Interface changes in an antibody Fv against an EndoU nuclease

The target is a bacterial EndoU nuclease domain-containing protein from Orbaceae.

Target sequence: MDSKIRDPNIRVDKWIGDADVNGVQKGYISVRDPATGKWYKKEAETMFFPEHWSKRQTEMEIKSAFKNSKPHPQYKERWQGTSFSGLKMEGYYKKPNGTGATAWPMYKGNDK

Starting Fv sequence: VH: QVQLQESGPGLVKPSETLSLTCTVSGFSVSNNSWHWVRQAPGKGLEWLGVIRRGGTTKYNTPFTSRLTISVDTSKNQFSLKLSSVTAADTAVYYCARRDRDGLEHWGQGTLVTVSS VL: EIVLTQSPDFQSVTPKEKVTITCRASQSVFPYLHWYQQKPDQSPKLLIKHGNLLYSGIPSRFSGSGSGTDFTLTINSLEAEDAATYYCQQGLISPLTFGQGTKLEIK

Structure prediction before any mutation:
């Protein structure tokens, strides 16, 4: 298993710096609209969980971080937590079109 | 706690360069994307460009030949230079910060009038 | 460039009524659609991010919905202080773009 990206509709255009000690990376990506097949350069940075995490491990880590989470000190719509393996994360309490949290890792343990 | 404040001349002569500075407090200018947006009197919002973490810039298409956005980390500021201005560049200029979402923090805006 | 078209351009409304403003994008921007309020002589203020997420400090009478190309801002019981111009904005692709604005007045 050699892919850092698990979604065929996402590709990394540029990495921003090196992975941190936990393997968290950040970069600029392009996203493909599956309906049209067109690629778009996403304007904002994207955070990546450690590349050695499987999809299942990533889901379990996020679930553990949320279970013990607290509200973000500045943004009421966000939570902050630490997963069972010690990775600090943030997310939204609510997804744009559904339930559940959208989550991302903190680079070097910091807010972006 | 994050505050942004625009500064610069309110009057610029045609064909000259409009130069504005945004002073950031409560957060490091090194760690975010920093945007310039303008609004001509009675008109809507127009995005001008961004300087990103790492110094990469993107400019709105009409401005690619005239616009420069830069950062000064020692003063915790970022700046806009718009060359060869005309009366069409008369507007309120806003600086703004984006963390990952929308433009969450805005300066108060500064009116720049281009007039002889 | 992604064009955002708001409707209506202008609306005069009675306090405590429900107000709906729409934003249509020329291509999918989901979920990177944000809503701003701008009162006269003030900076824009972020209200809703990512289509439906209420920003910190914004009253719960504001809500957002939609997906893909069609988005809606709703004010469920209009207050006098909500008289303003409202903008949608896409944050997916440079250049970032705004809708033309919707001006709300109180009757």
């Amino acid at each position: 298993m050699d892919s850092k990206i698990r979604d065929p509709n996402i590709r990394v255009d540029k990495w921003i710096g090196d992975a941190d000690v936990n393997g968290v990376q950040k970069g600029y990506i392009s996203v493909r609209d599956p309906a049209t097949g067109k690629w778009y350069k996403k304007e904002a940075e994207t955070m990546f969980f450690p590349e050695h995490w499987s999809k299942r491990q990533t889901e379990m880590e996020i679930k553990s971080a949320f279970k013990n989470s607290k509200p973000h000190p500045q943004y009421k719509e966000r939570w902050q937590g630490t997963s069972f393996s010690g990775l600090k994360m943030e997310g939204y309490y609510k997804k744009p079109n559904g339930t559940g949290a959208t989550a991302w890792p903190m680079y070097k343990g910091n807010d972006k | 706690q994050v505050q942004l404040q625009e500064s610069g001349p309110g009057l610029v002569k045609p064909s000259e360069t409009l130069s504005l500075t945004c002073t950031v407090s409560g957060f490091s200018v090194s760690n975010n994307s920093w945007h310039w947006v303008r609004q001509a009197p009675g008109k809507g919002l127009e995005w001008l460009g961004v300087i990103r973490r790492g110094g990469t810039t993107k400019y709105n298409t009409p401005f690619t030949s005239r616009l420069t956005i830069s950062v000064d980390t020692s003063k915790n500021q970022f700046s806009l230079k718009l060359s060869s201005v005309t009366a069409a560049d008369t507007a309120v200029y806003y600086c703004a910060r984006r963390d990952r979402d929308g433009l969450e923090h805005w300066g108060q805006g500064t009116l720049v009038t281009v007039s002889s | 460039e992604i064009v955002l078209t708001q409707s209506p351009d202008f609306q005069s409304v009675t306090p405590k009524e429900k107000v709906t403003i729409t934003c249509r994008a020329s291509q999918s921007v989901f979920p990177y659609l944000h809503w701003y309020q701008q009162k006269p002589d003030q900076s824009p203020k972020l209200l809703i991010k990512h289509g439906n997420l209420l920003y910190s400090g914004i009253p719960s009478r504001f809500s957002g919905s939609g997906s893909g190309t069609d988005f809606t801002l709703t004010i469920n019981s209009l207050e006098a202080e909500d008289a303003a111009t409202y903008y949608c904005q896409q944050g997916l692709i440079s250049p970032l773009t705004f809708g033309q604005g919707t001006k709300l007045e109180i009757k």

Every structure and outcome here is a computed prediction, and none comes from a binding measurement.

The first variant is L:I93V in CDR-L3 (H: and L: mark the heavy and light chains, target residues have no prefix, and each chain is numbered sequentially). The isoleucine rests against target Y40. Predicted binding is essentially unchanged, so the starting design remains the current lead. Valine also reaches Y40, which suggests that this contact can spare one carbon.

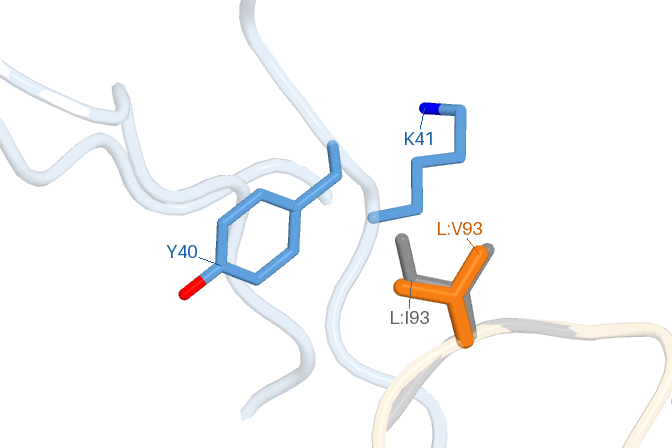
L:I93V beside target Y40 and K41, with the old side chain gray, the new one orange and target residues blue. These views use one predicted model apiece and draw its polar contacts as dashes; only those that persist from model to model count as bonds in the text.

H:D101Y replaces a CDR-H3 aspartate that forms a salt bridge with target R78 and a hydrogen bond with Y92, while lying near the like-charged E77. The change is predicted to impair binding severely and is dropped. The variant cannot be placed reliably on the target, so its contacts are unknown. Losing the charge and crowding the site with a ring are both plausible causes.

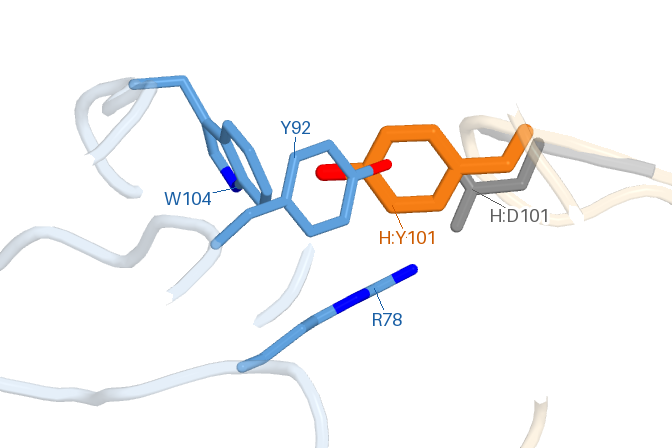
H:D101Y laid onto the earlier design's pose, with target R78, Y92 and W104.

L:L53V shortens a CDR-L2 leucine that lies against target Y92 and K94. This variant is inferior by the score, and leucine stays. Valine touches E77, Y92 and P96 but not K94, and nearby L:S56 loses a hydrogen bond to E77. In this background, the shorter side chain may seat the loop less well.

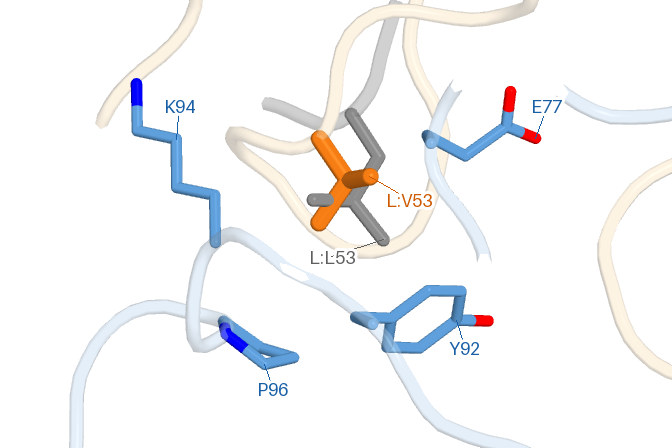
L:L53V among target E77, Y92, K94 and P96.

L:S28R puts a long, positive side chain in CDR-L1, where serine only grazes target D33. It is expected neither to help nor to hurt, and is not kept. Arginine also just brushes D33, with no salt bridge. An opposite charge nearby apparently offers little unless the two groups actually pair.

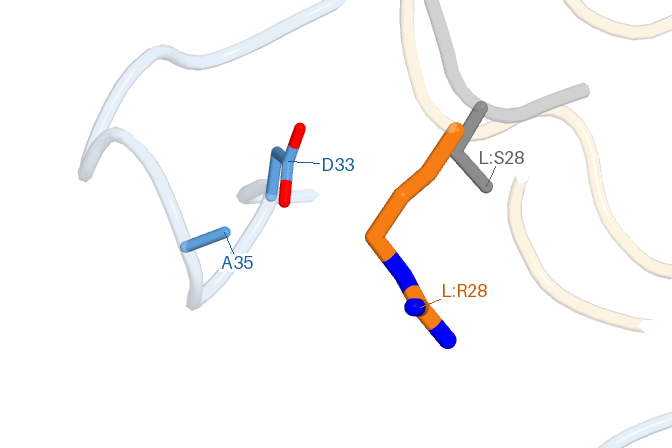
L:S28R near target D33 and A35.

H:E104D/L:P31S alters two loops. The CDR-H3 glutamate lies against target Y75 and hydrogen-bonds to it, while the CDR-L1 proline makes marginal contact with P96. Together the changes are predicted to strengthen binding, and this variant becomes the current lead.

L:S31 hydrogen-bonds to the backbone of N97, and its neighbor L:F30 moves from N97 onto V31 and D33. H:D104 scarcely reaches Y75, but H:H105 now supplies a hydrogen bond there. L:H50 and L:S56 lose hydrogen bonds to Y92 and E77, respectively. Trading a rigid proline for a small polar residue may let CDR-L1 settle better, although neither change can be credited alone.

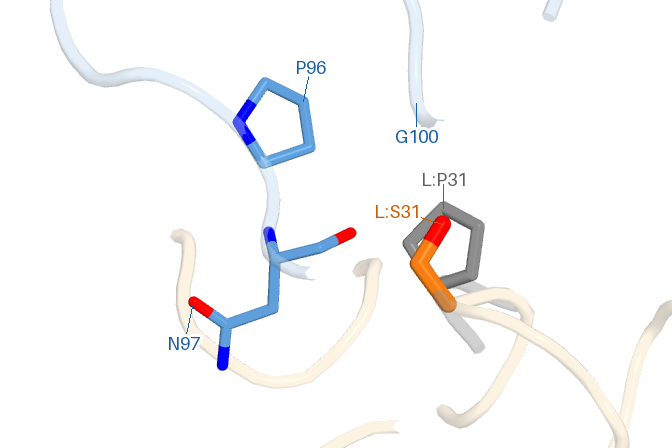
L:P31S with target P96, N97 and G100.

In H:D99T/L:I93L/L:L96I, the original CDR-H3 aspartate forms a salt bridge with target R78, and the two CDR-L3 residues contact Y40 and E43, respectively. The combination is far inferior by the score and is discarded. L:L93 keeps Y40 and adds K41, but H:T99 and L:I96 hardly touch their former partners. H:R100 also comes away from R78, and H:H105 loses its bond to Y75. The missing salt bridge is a likely cost, since threonine has no charge, though the light-chain changes may share the blame.

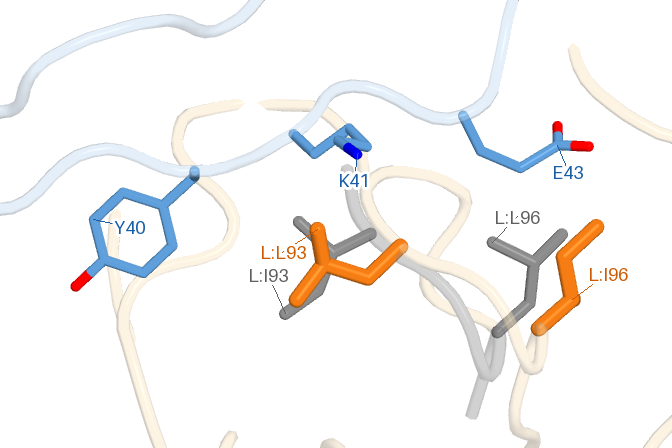
L:I93L and L:L96I with target Y40, K41 and E43.

L:G91P places proline in CDR-L3, at a glycine that only skims target E43. The change is expected to hurt, so glycine is retained. Proline makes no more of E43. Elsewhere, L:S31 gains a hydrogen bond to the G100 backbone and L:L92 meets K42, while H:R100, H:H105 and L:F30 lose interactions with R78, Y75 and D33, respectively. Such scattered effects suggest that proline's restricted backbone shifts the way several loops sit.

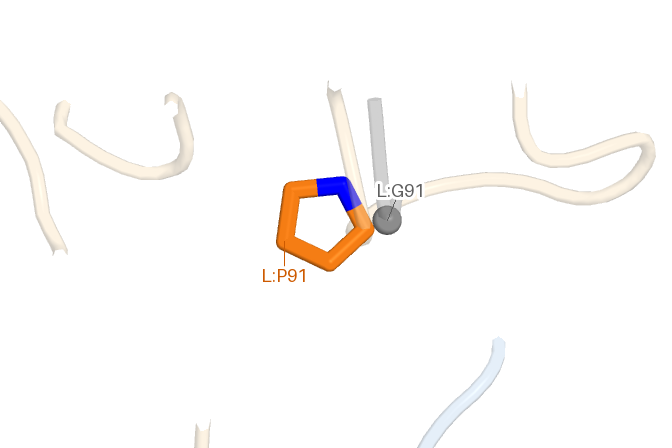
L:G91P, with no target residue close enough to be drawn.

H:R100F/L:N52L exchanges two polar residues for hydrophobic ones. The CDR-H3 arginine lies against target R78 and W104. The CDR-L2 asparagine contacts P96 and N97, and hydrogen-bonds to the K95 and N97 backbones and the N97 side chain. This pair is predicted to weaken binding, and the current lead stands. Phenylalanine retains only W104, while leucine lies along K94, P96 and N97 without any hydrogen bonds. Nonpolar contact probably fails to repay what is lost, but the two costs cannot be separated.

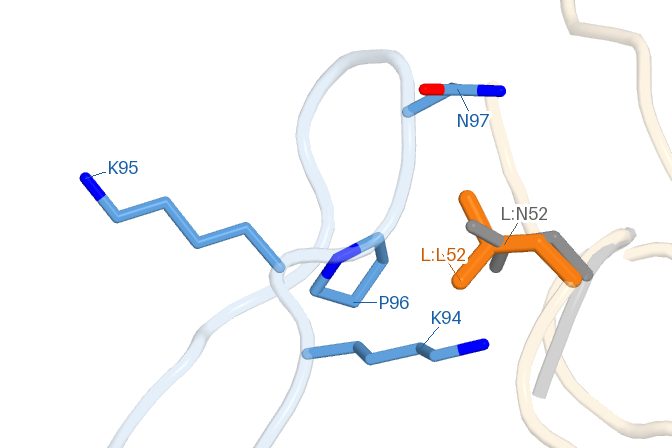
L:N52L alongside target K94, K95, P96 and N97.

H:R98T/H:R100F/L:K49H replaces three positive residues. In CDR-H3, H:R98 lightly touches target E43 and A44, and H:R100 contacts R78 and W104. Framework L:K49 forms a salt bridge with E77, close to the like-charged R78. By the score the variant is inferior, and it is set aside. Threonine has no consistent contact, and phenylalanine merely grazes A44 and Y92. Histidine touches E77 and Y92, with a hydrogen bond to E77 in place of the salt bridge. Reduced attraction to the target's glutamates and a looser CDR-H3 could both contribute.

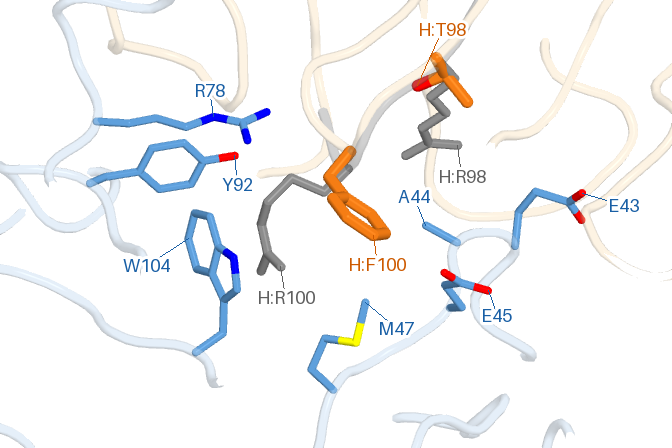
H:R100F and H:R98T with target E43, A44, E45, M47, R78, Y92 and W104.

L:N52S/L:L53I/L:Y55E lies wholly within CDR-L2. Beforehand, the asparagine hydrogen-bonds to target K95 and N97, the leucine contacts Y92, K94 and P96, and the tyrosine rests on Y75. Predicted binding stays about level, leaving the current lead in place. Serine makes no lasting contact, isoleucine sits on E77 and Y92, and glutamate brings its negative charge near E77. L:K49 gains Y92, while H:H105 loses its bond to Y75 and L:F30 leaves Y40. Gains and losses may be cancelling.

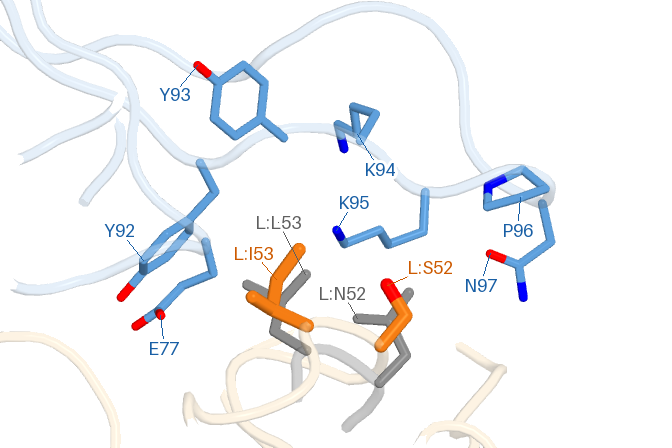
L:L53I and L:N52S beside target E77 and the stretch from Y92 to N97.

Next comes L:L53I alone, again replacing the leucine that touches target Y92, K94 and P96. It is predicted to improve binding and is carried into the current lead. Isoleucine contacts E77 and Y92, so the gain is not a matter of reaching more residues. Shape is a likelier explanation: isoleucine branches next to the backbone, as valine does, yet keeps the bulk of leucine.

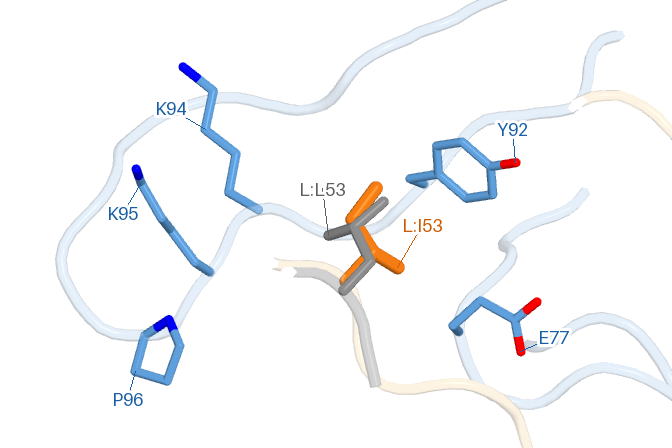
L:L53I with target E77, Y92, K94, K95 and P96.

L:N52W introduces a large aromatic residue into CDR-L2 where, in the current lead, asparagine only brushes target K95. The two designs are comparable by the score, and asparagine stays. Tryptophan spreads over K94, K95 and P96 and hydrogen-bonds to the K95 backbone. There is evidently room for it, but the contacts do not explain why it brings no benefit.

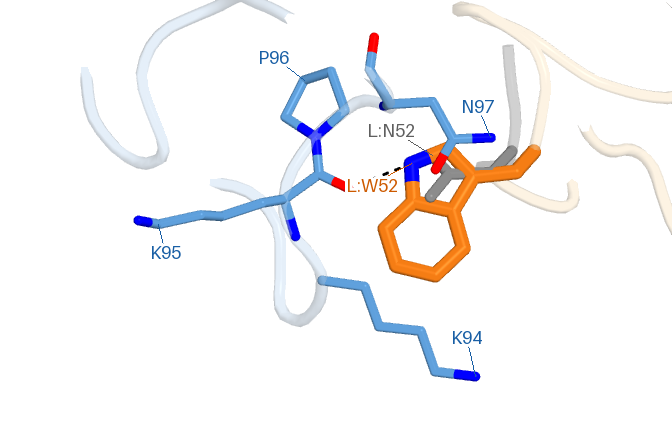
L:N52W beside target K94, K95, P96 and N97.

H:D104E/L:I53V/L:Y55V restores the CDR-H3 glutamate and shrinks two CDR-L2 side chains. The outgoing aspartate scarcely meets target Y75, the isoleucine contacts E77 and Y92, and the tyrosine lies on Y75. No appreciable effect on binding is predicted, and the changes are not adopted. H:E104 contacts Y75 and forms a salt bridge with R78, L:V53 keeps both partners, and L:V55 only skims E77. H:D99 and H:H105 close in on Y75, while L:S56 loses both Y75 and its bond to the Q74 backbone. The heavy chain may be making up for what CDR-L2 gives away.

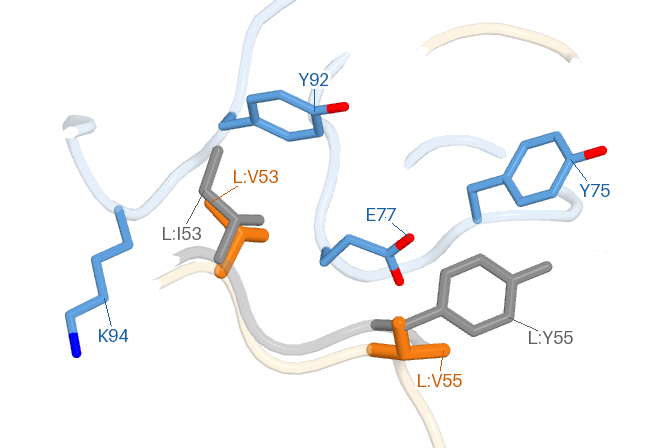
L:I53V and L:Y55V with target Y75, E77, Y92 and K94.

H:G54T/H:G102S/L:I93V changes two glycines, in CDR-H2 and CDR-H3, that have no regular contact with the target, along with the CDR-L3 isoleucine on Y40. This variant is superior by the score and takes over as the current lead. H:T54 reaches target I16, H:S102 still has no steady partner, and L:V93 keeps Y40. H:D101 gains a salt bridge to K42 while losing its bond to Y92, and L:Q27 and L:S94 gain hydrogen bonds to K38 and E43, respectively.

Because L:I93V was neutral alone in the starting design, the heavy-chain changes are the likelier contributors. Threonine offers I16 some nonpolar surface, and replacing either glycine could steady its loop.

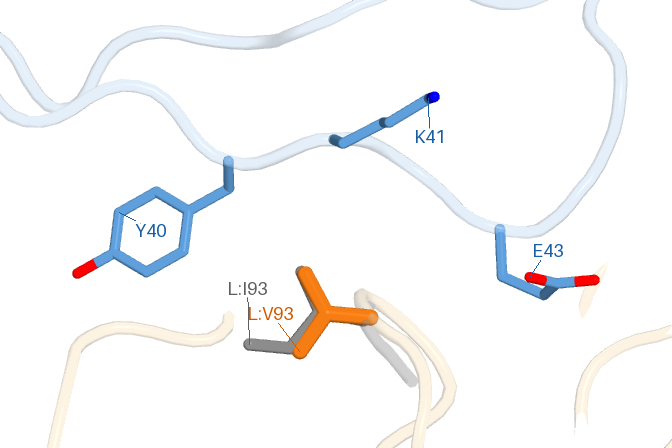
L:I93V with target Y40, K41 and E43.

H:T54S/H:R98K makes two conservative changes. The CDR-H2 threonine touches target I16, and the CDR-H3 arginine now forms a salt bridge with E43 and rests on A44. The pair is predicted to impair binding and is rejected. Serine lets go of I16, lysine hardly reaches E43 or A44, and L:F30 and L:L96 lose Y40 and E43, respectively. Keeping a hydroxyl and a positive charge seems insufficient: threonine's methyl group, arginine's longer reach, or both may matter.

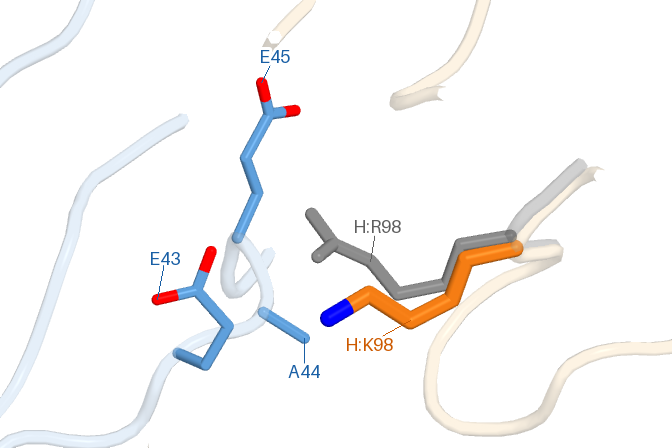
H:R98K near target E43, A44 and E45.

The best design overall carries H:G54T/H:G102S/H:E104D/L:P31S/L:L53I/L:I93V. It is far superior to the start by the score, and its interface is modelled with confidence.

Final sequence: VH: QVQLQESGPGLVKPSETLSLTCTVSGFSVSNNSWHWVRQAPGKGLEWLGVIRRTGTTKYNTPFTSRLTISVDTSKNQFSLKLSSVTAADTAVYYCARRDRDSLDHWGQGTLVTVSS VL: EIVLTQSPDFQSVTPKEKVTITCRASQSVFSYLHWYQQKPDQSPKLLIKHGNILYSGIPSRFSGSGSGTDFTLTINSLEAEDAATYYCQQGLVSPLTFGQGTKLEIK

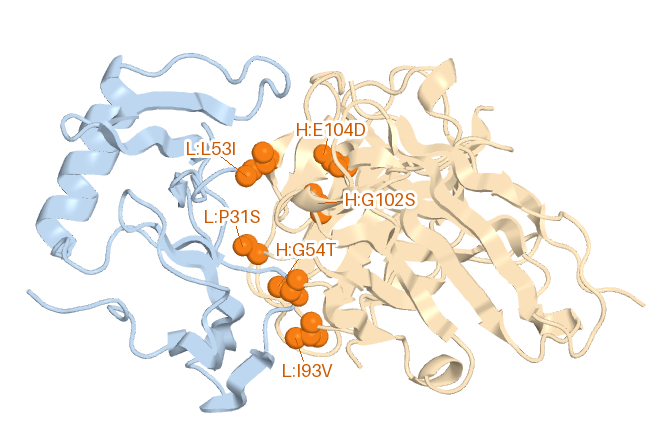
The whole final complex, with the target pale blue, the binder pale orange and side chains that differ from the start as orange spheres.

Against this target, the predictions favor heavy-chain loops that match a surface of mixed charge. Arginines at H:52 and H:98 pair with target E43, and another at H:53 pairs with E45. Aspartates at H:99 and H:101 meet R78 and K42, respectively. Around these, H:R100 lies on W104, H:T54 reaches I16, and H:R97 and H:H105 hydrogen-bond to Y75.

On the light chain, the predictions favor isoleucine at L:53, against E77, Y92 and P96, beside the salt bridge from L:K49 to E77. The best design has aromatic residues at L:30 for the V31 and Y40 patch, at L:32 for K42 and at L:55 for Y75, together with serine at L:31 and leucine at L:96. Either valine or isoleucine at L:93 suits Y40, and larger residues at L:28 and L:52 are tolerated without gain.

The predictions argue most directly against tyrosine at H:101, proline at L:91 and a lone change to valine at L:53. They also discourage replacing H:R98, H:D99 or H:R100, or trimming H:T54, although that evidence comes only from combined changes.